Q: The target is HypA, a hydrogenase maturation factor from the Terrabacteria group, paired here with an 81-residue minibinder.

Target sequence: MHEYSIAARVAEIVRAASREHNRRVLSATVAVGPLSMVVPELLYEAWASVTANSELAGAELRIEHVPVRAVCLDCGHETESYTPFVECASCGSLRLKLQSGHELDVLHADLEDAPEDASGDCAAADRHRQ

Starting binder: QRSIEEIVDELKRKNPDVELSYSEEDGELIVDIRPRGSGSRREKDSAEVEMDINYASDSTIEFFIEAQIELFRAYVARKAQ

Backbone model:
């Protein structure tokens, strides 16, 4: 299942950050673009399943919806779309270079505060496309 | 995961009313969308998608190109009226 594989990957990334900093994960935030084909409800369900009975139990998944961004090859205008259908907002051209926002990406994880002699929050920004 | 050639071949089969061509270099995919039989007549109308595919799944690539084909159909229909 698409969402289950995504949730497992996010959990793996944030678990590694938790272990590296010796901190419990409070939440993970992922960016979801219109081309990712993610069903949010299924992703939340998959997250709950993947994190149950683990060190990530109780960690919240937060979804940030982001637009796809493209540059017009005819006029250079940058267009954003929250749908897969992208047309230059300035000149109506269908000649476009896709810039970003089409994939799912892990933006960061919120870790619980350090008790002593510890570092601050961990920003585990591992982009899925990397 | 399907190759770019496999994705484009599937899109051609599903969309016989358009002509698709592509090139791929250093992880950049360029797909050109034209009306079928356009090479010698109402030629200049086309759509083009350029994208970095190093970080995209085959499903994402197919999905986006399909969406642009749909937009292109609407564009062509409007210009024909």

Where is the site?

A: It spans the target's Arg95–Leu98 strand, helical Pro34 and Leu35, and loop residues including Met37, Leu73, Pro84–Glu87, Leu94 and His102. The binder pairs its third strand with that strand and lays its second helix alongside. All structures and verdicts on binding here are computed, and no experiment supports them.

Q: Each variant is compared with the incumbent, the best design so far. Replaced residues are the binder's, and their partners the target's. What about the strand replacements Glu28→Tyr and Glu50→Phe?

A: Glu28 grazes Lys97, while Glu50 rests on Leu73 and Lys97 and pairs its backbone with Leu96 and Leu98. Predicted binding is essentially unchanged. Both rings lie against Lys97 and Leu73 contact is lost, but the backbone pairing survives, which may matter more.

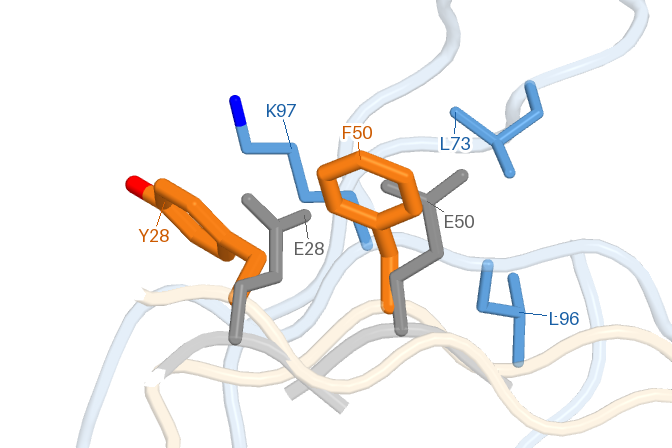
Glu50→Phe and Glu28→Tyr near Leu73, Leu96 and Lys97, with old side chains gray, new ones orange and target residues blue. Each close-up shows one of several predicted models, with close polar atoms joined by dashes; the text counts only contacts that most of the models share.

Q: And Gln68→Asn with Glu70→Ile, in the helix?

A: Gln68 hydrogen-bonds to Val86's backbone, and Glu70 brushes Phe85. The pair is predicted to be severely damaging. No reliable pose emerges; the shorter Asn may fall short of Val86, though neither replacement is tested alone.

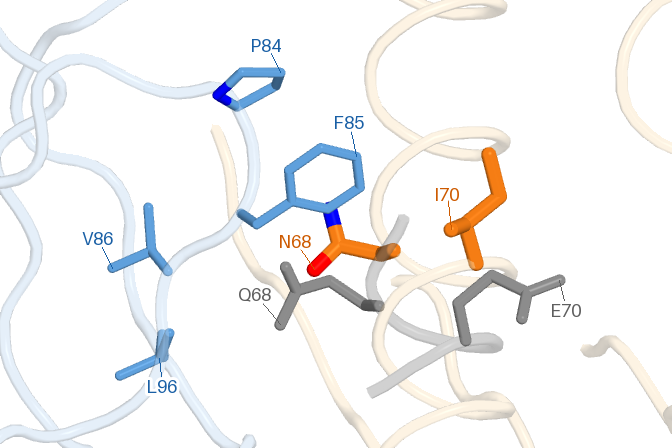
Gln68→Asn and Glu70→Ile near Phe85 and Val86.

Q: How about Glu48→Leu, Thr60→Tyr and Phe72→Trp?

A: Glu48, on the strand, touches Leu73, salt-bridges Arg95 and pairs with Leu94 and Leu96. In the helix, Thr60 hydrogen-bonds to Glu103 and Leu35's backbone, and Phe72 meets Leu94. This variant is expected to reduce affinity sharply. The salt bridge, Leu73 contact and position 60's hydrogen bonds disappear. Two bulkier rings may also fit poorly, but blame cannot be apportioned.

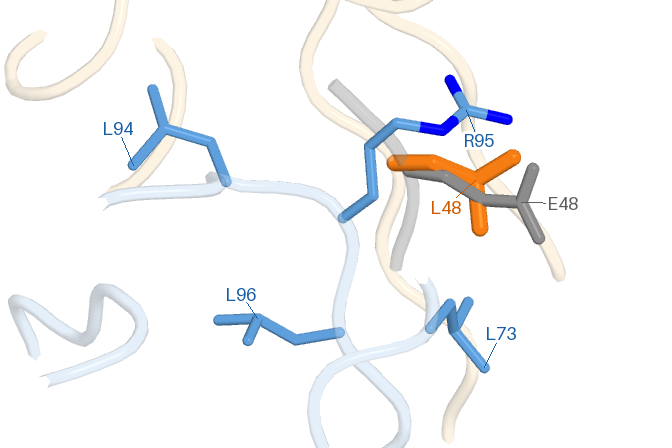
Glu48→Leu beside Leu73, Leu94 and Arg95.

Q: What do Tyr55→Pro and Ala67→Ser do?

A: Loop residue Tyr55 skims Glu103, and helical Ala67 sits against Pro84 and Phe85. Both are predicted to be tolerated, with no gain. Ser keeps those neighbors, probably because it is also small, while the binder's Thr60 loses its bond to Glu103.

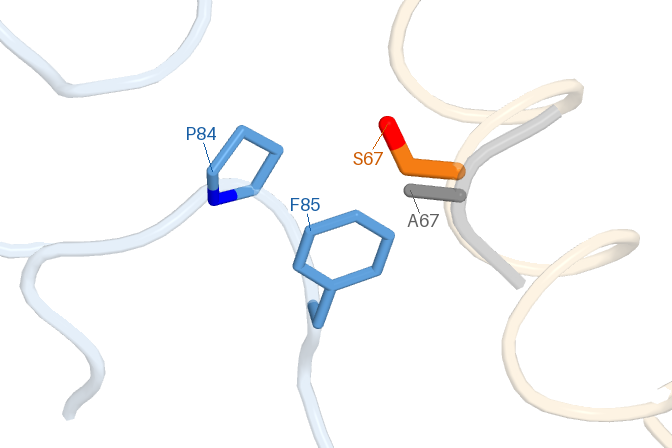
Ala67→Ser against Pro84 and Phe85.

Q: Phe64→Tyr together with Gln68→Arg?

A: Phe64, in the helix, contacts Leu35, Val86 and Leu98, and Gln68 bonds to Val86. The variant is inferior by the score. Tyr leaves Val86, while Arg keeps its hydrogen bond and adds another to Leu94's backbone. Bonds to Glu103 vanish, and the long Arg may be awkward among these nonpolar residues.

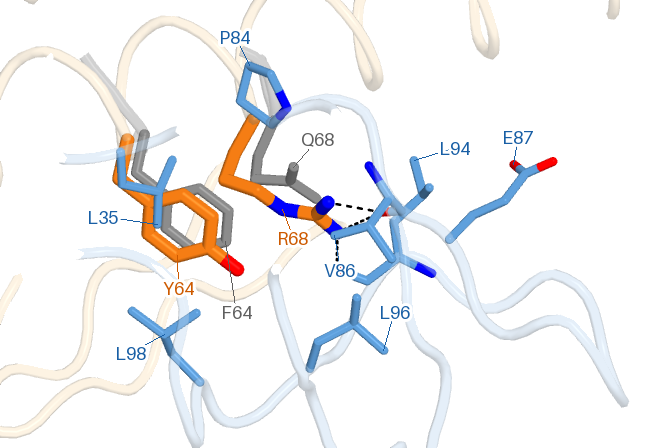
Phe64→Tyr and Gln68→Arg among Leu35, Val86, Leu94 and Leu98.

Q: What happens with Ala47→Glu and Tyr55→His?

A: Ala47, on the pairing strand, nestles against Leu94, whereas Tyr55 hardly reaches Glu103. The pair is predicted to weaken binding greatly. The complex cannot be placed with confidence, perhaps because a charge beside Leu94 is costly.

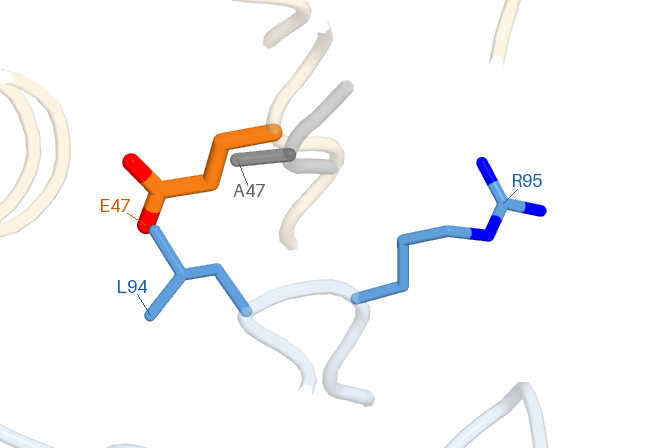
Ala47→Glu near Leu94 and Arg95.

Q: And Glu28→Gln, Ala47→Asp and Phe72→Met?

A: Glu28 grazes Lys97, and the other two contact Leu94. The result is far inferior by the score. Asp stays against Leu94 while Met nearly loses it. A second acid at 47 suggests that this leucine disfavors a charged neighbor, though neither acid comes alone.

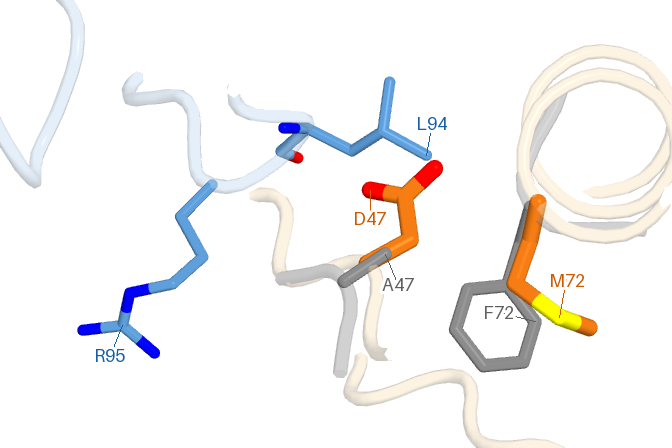
Ala47→Asp and Phe72→Met around Leu94.

Q: What about Glu48→Arg with Tyr55→Pro?

A: Glu48 holds the Arg95 salt bridge, and Tyr55 is peripheral. Expected affinity stays about level. Arg48 keeps the backbone pairing despite the like charge nearby, and the binder's Glu43 and Ser46 engage Arg95, possibly compensating.

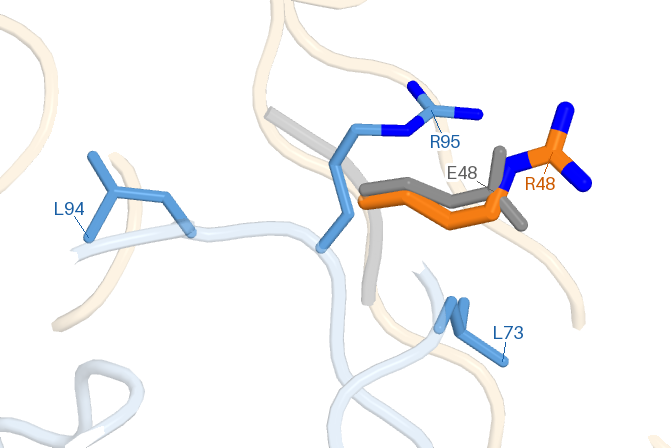
Glu48→Arg beside Leu73 and Arg95.

Q: How does Phe64→Tyr fare with Ala67→Ser?

A: Phe64 touches Leu35, Val86 and Leu98, and Ala67 touches Pro84 and Phe85. The pair is expected to enhance affinity and becomes the incumbent. Contacts don't explain why: Ser keeps its neighbors, Tyr leaves Val86, and bonds to Glu103 go. Tyr64's earlier setback may therefore reflect its partner, Arg68.

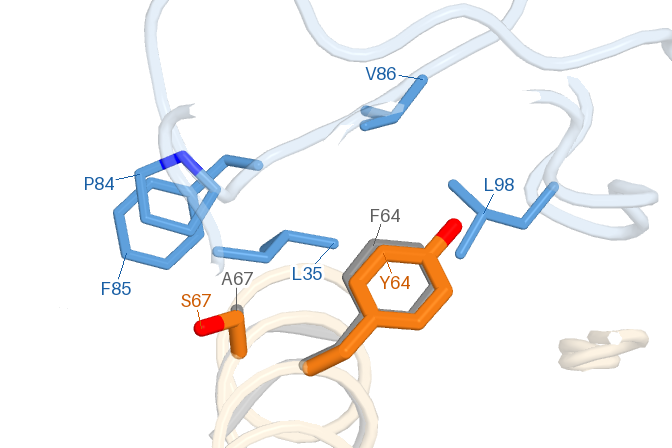
Phe64→Tyr and Ala67→Ser near Leu35, Pro84, Phe85 and Val86.

Q: On that background, Glu28→Leu, Glu48→Asp and Ala56→Gly?

A: Glu28 now salt-bridges Lys97, Glu48 bridges Arg95, and Ala56, in a loop, brushes His102. The trio is predicted to be highly damaging. With no trustworthy pose the cause is uncertain, but Leu cannot form a salt bridge, Asp suits strands poorly and Gly loosens loops.

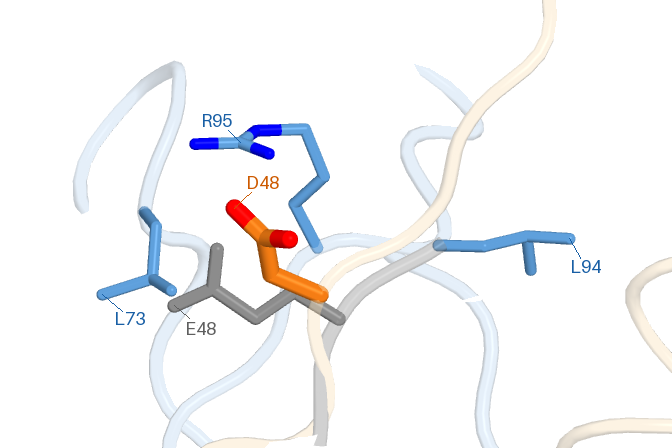
Glu48→Asp near Leu73 and Arg95, with the variant overlaid on the earlier design's pose.

Q: What of Ala56→Met, Thr60→Pro and Tyr75→Val?

A: Ala56 barely reaches His102, Thr60 contacts His102 and bonds to Leu35's backbone, and helical Tyr75 lies on Leu94. This set is predicted to strengthen binding and takes over as incumbent. Met settles on His102, Pro only skims Leu35 and Met37, Val keeps Leu94, and the binder's Tyr64 regains Val86. Better nonpolar packing may outweigh the lost hydrogen bond, though credit belongs to the set.

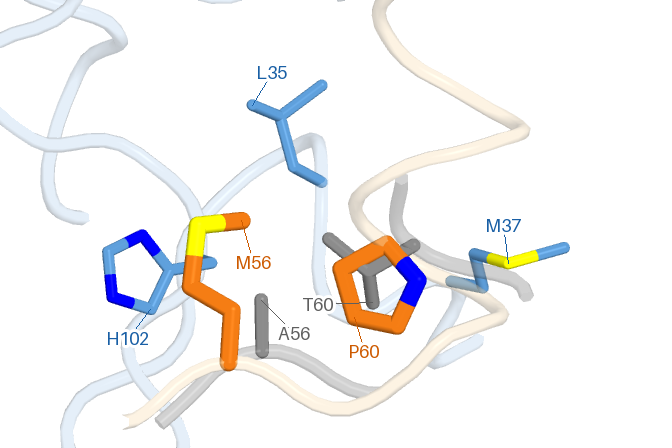
Thr60→Pro and Ala56→Met near Leu35, Met37 and His102.

Q: Arg36→Ala, Glu48→Val and Ile61→Val?

A: Of these, only Glu48 steadily contacts the target. The variant is level with the incumbent by the score. Val gives up the salt bridge but keeps the packing and backbone pairing, and the binder's Ser46 bonds to Arg95. The bridge appears dispensable.

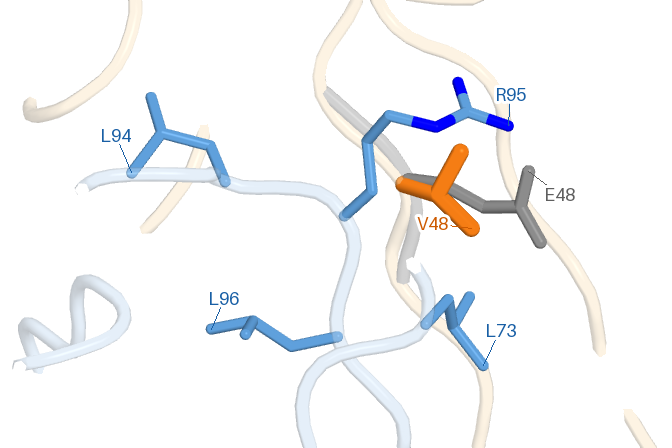
Glu48→Val beside Leu73 and Arg95.

Q: And Glu43→Gln, Glu48→Phe and Phe63→Ser?

A: Loop residue Glu43 grazes Arg95, Glu48 bridges it, and helical Phe63 covers Leu35, Met37 and Pro84. These are expected to reduce affinity steeply. Gln43 and Phe48 both lie against Arg95, but Ser63 retains only Met37, and the binder's Tyr64 leaves Val86. Uncovering that hydrophobic patch is the likeliest cause.

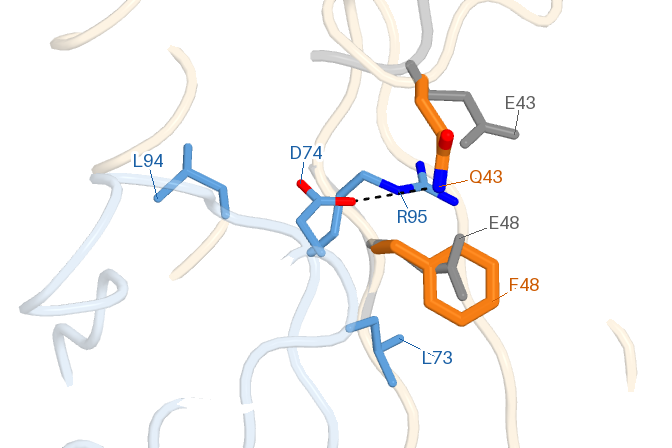
Glu48→Phe and Glu43→Gln near Leu73 and Arg95.

Q: How about Leu71→Ala with Arg73→Lys, both in the helix?

A: Leu71 reaches Phe85, Val86, Glu87 and Leu94, while Arg73 has no lasting partner. The pair is predicted to weaken binding. Ala scarcely meets Phe85 and Leu94, probably leaving a gap where leucine fits.

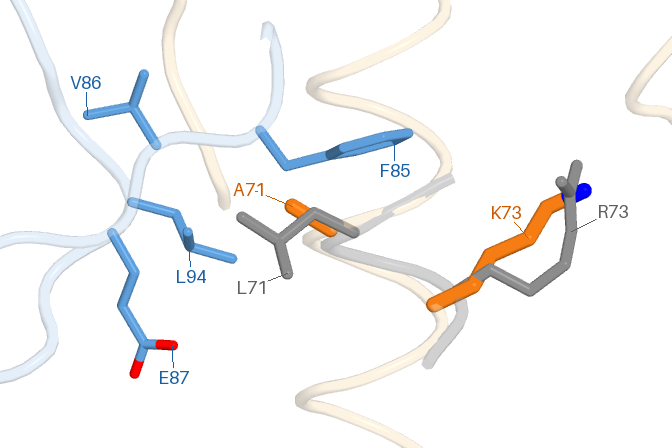
Leu71→Ala and Arg73→Lys, with Phe85, Val86, Glu87 and Leu94.

Q: What about Glu43→Lys and Ser59→Asp?

A: Glu43 brushes Arg95, and helical Ser59 brushes Met37. Predicted affinity hardly moves. Lys lies against Arg95 despite their like charges, and Asp remains marginal, so both positions are probably exposed enough to accept charge.

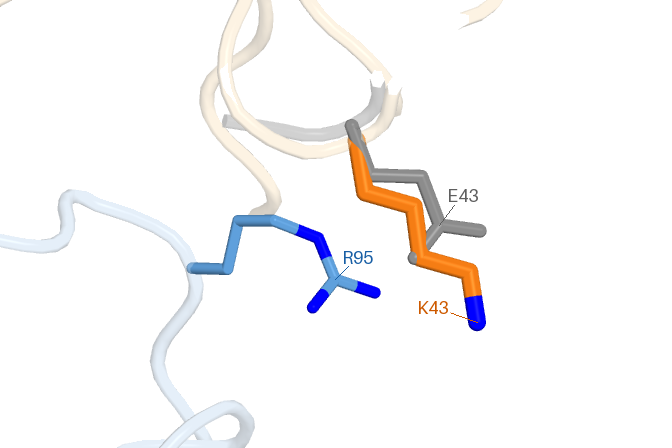
Glu43→Lys beside Arg95.

Q: Gly39→Lys, Glu48→Val and Phe72→His?

A: Gly39 sits in a loop without steady contacts, Glu48 bridges Arg95, and Phe72 meets Leu94. The changes are predicted to be tolerated, without advantage. Val again preserves the pairing, and His stays on Leu94, suggesting that a compact ring suffices.

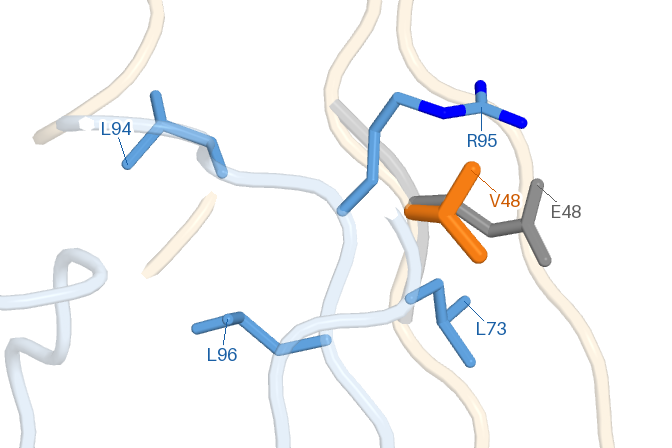
Glu48→Val near Leu94, Arg95 and Leu96.

Q: And Glu43→Pro with Glu48→Gln?

A: Both glutamates face Arg95, the first only loosely. The score is about even, so the incumbent stays. Gln loses the salt bridge and Leu73 but keeps the backbone pairing, while Pro43 and the binder's Ser46 contact Arg95, perhaps making up the difference.

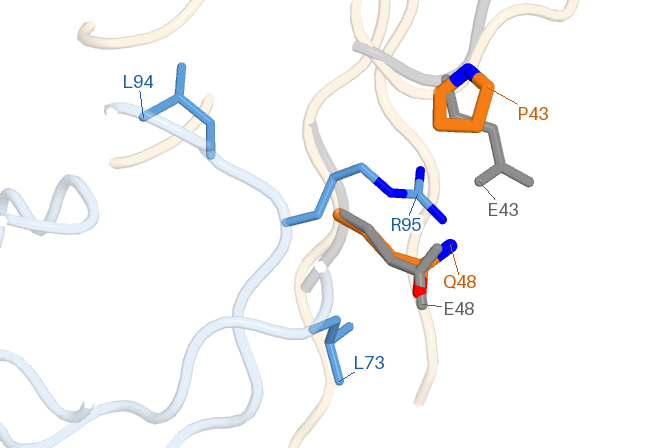
Glu48→Gln and Glu43→Pro around Leu73 and Arg95.

Q: Which design is best overall?

A: The one carrying Ala56→Met, Thr60→Pro, Phe64→Tyr, Ala67→Ser and Tyr75→Val. It is superior to the start by the score, and its interface is confidently predicted.

Final sequence: QRSIEEIVDELKRKNPDVELSYSEEDGELIVDIRPRGSGSRREKDSAEVEMDINYMSDSPIEFYIESQIELFRAVVARKAQ

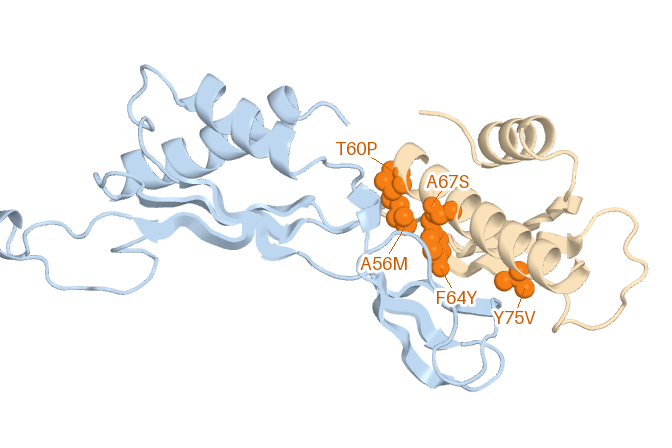
The final complex, with the target pale blue, the binder pale orange and side chains differing from the start as orange spheres.

Q: What does this target want from a binder?

A: The predictions favor a strand whose positions 48 and 50 pair backbones with the target's Leu94, Leu96 and Leu98. Position 48 need not be acidic: Val, Gln and Arg are accepted, although Leu, Asp and Phe appear only in much poorer combinations.

They also favor a helix covering the hydrophobic surface, with Phe63 over Leu35, Met37 and Pro84, Tyr64 against Leu35, Val86 and Leu98, and Leu71 between Phe85 and Leu94. Small Ser67 fits against Pro84 and Phe85, and Gln68 reaches Val86's backbone. Met56 on His102 is favored together with Pro60 and Val75.

Judging from combined replacements, the predictions argue against acids at 47, where Ala meets Leu94, against shrinking Phe63 or Leu71, and against Asn or Arg in place of Gln68.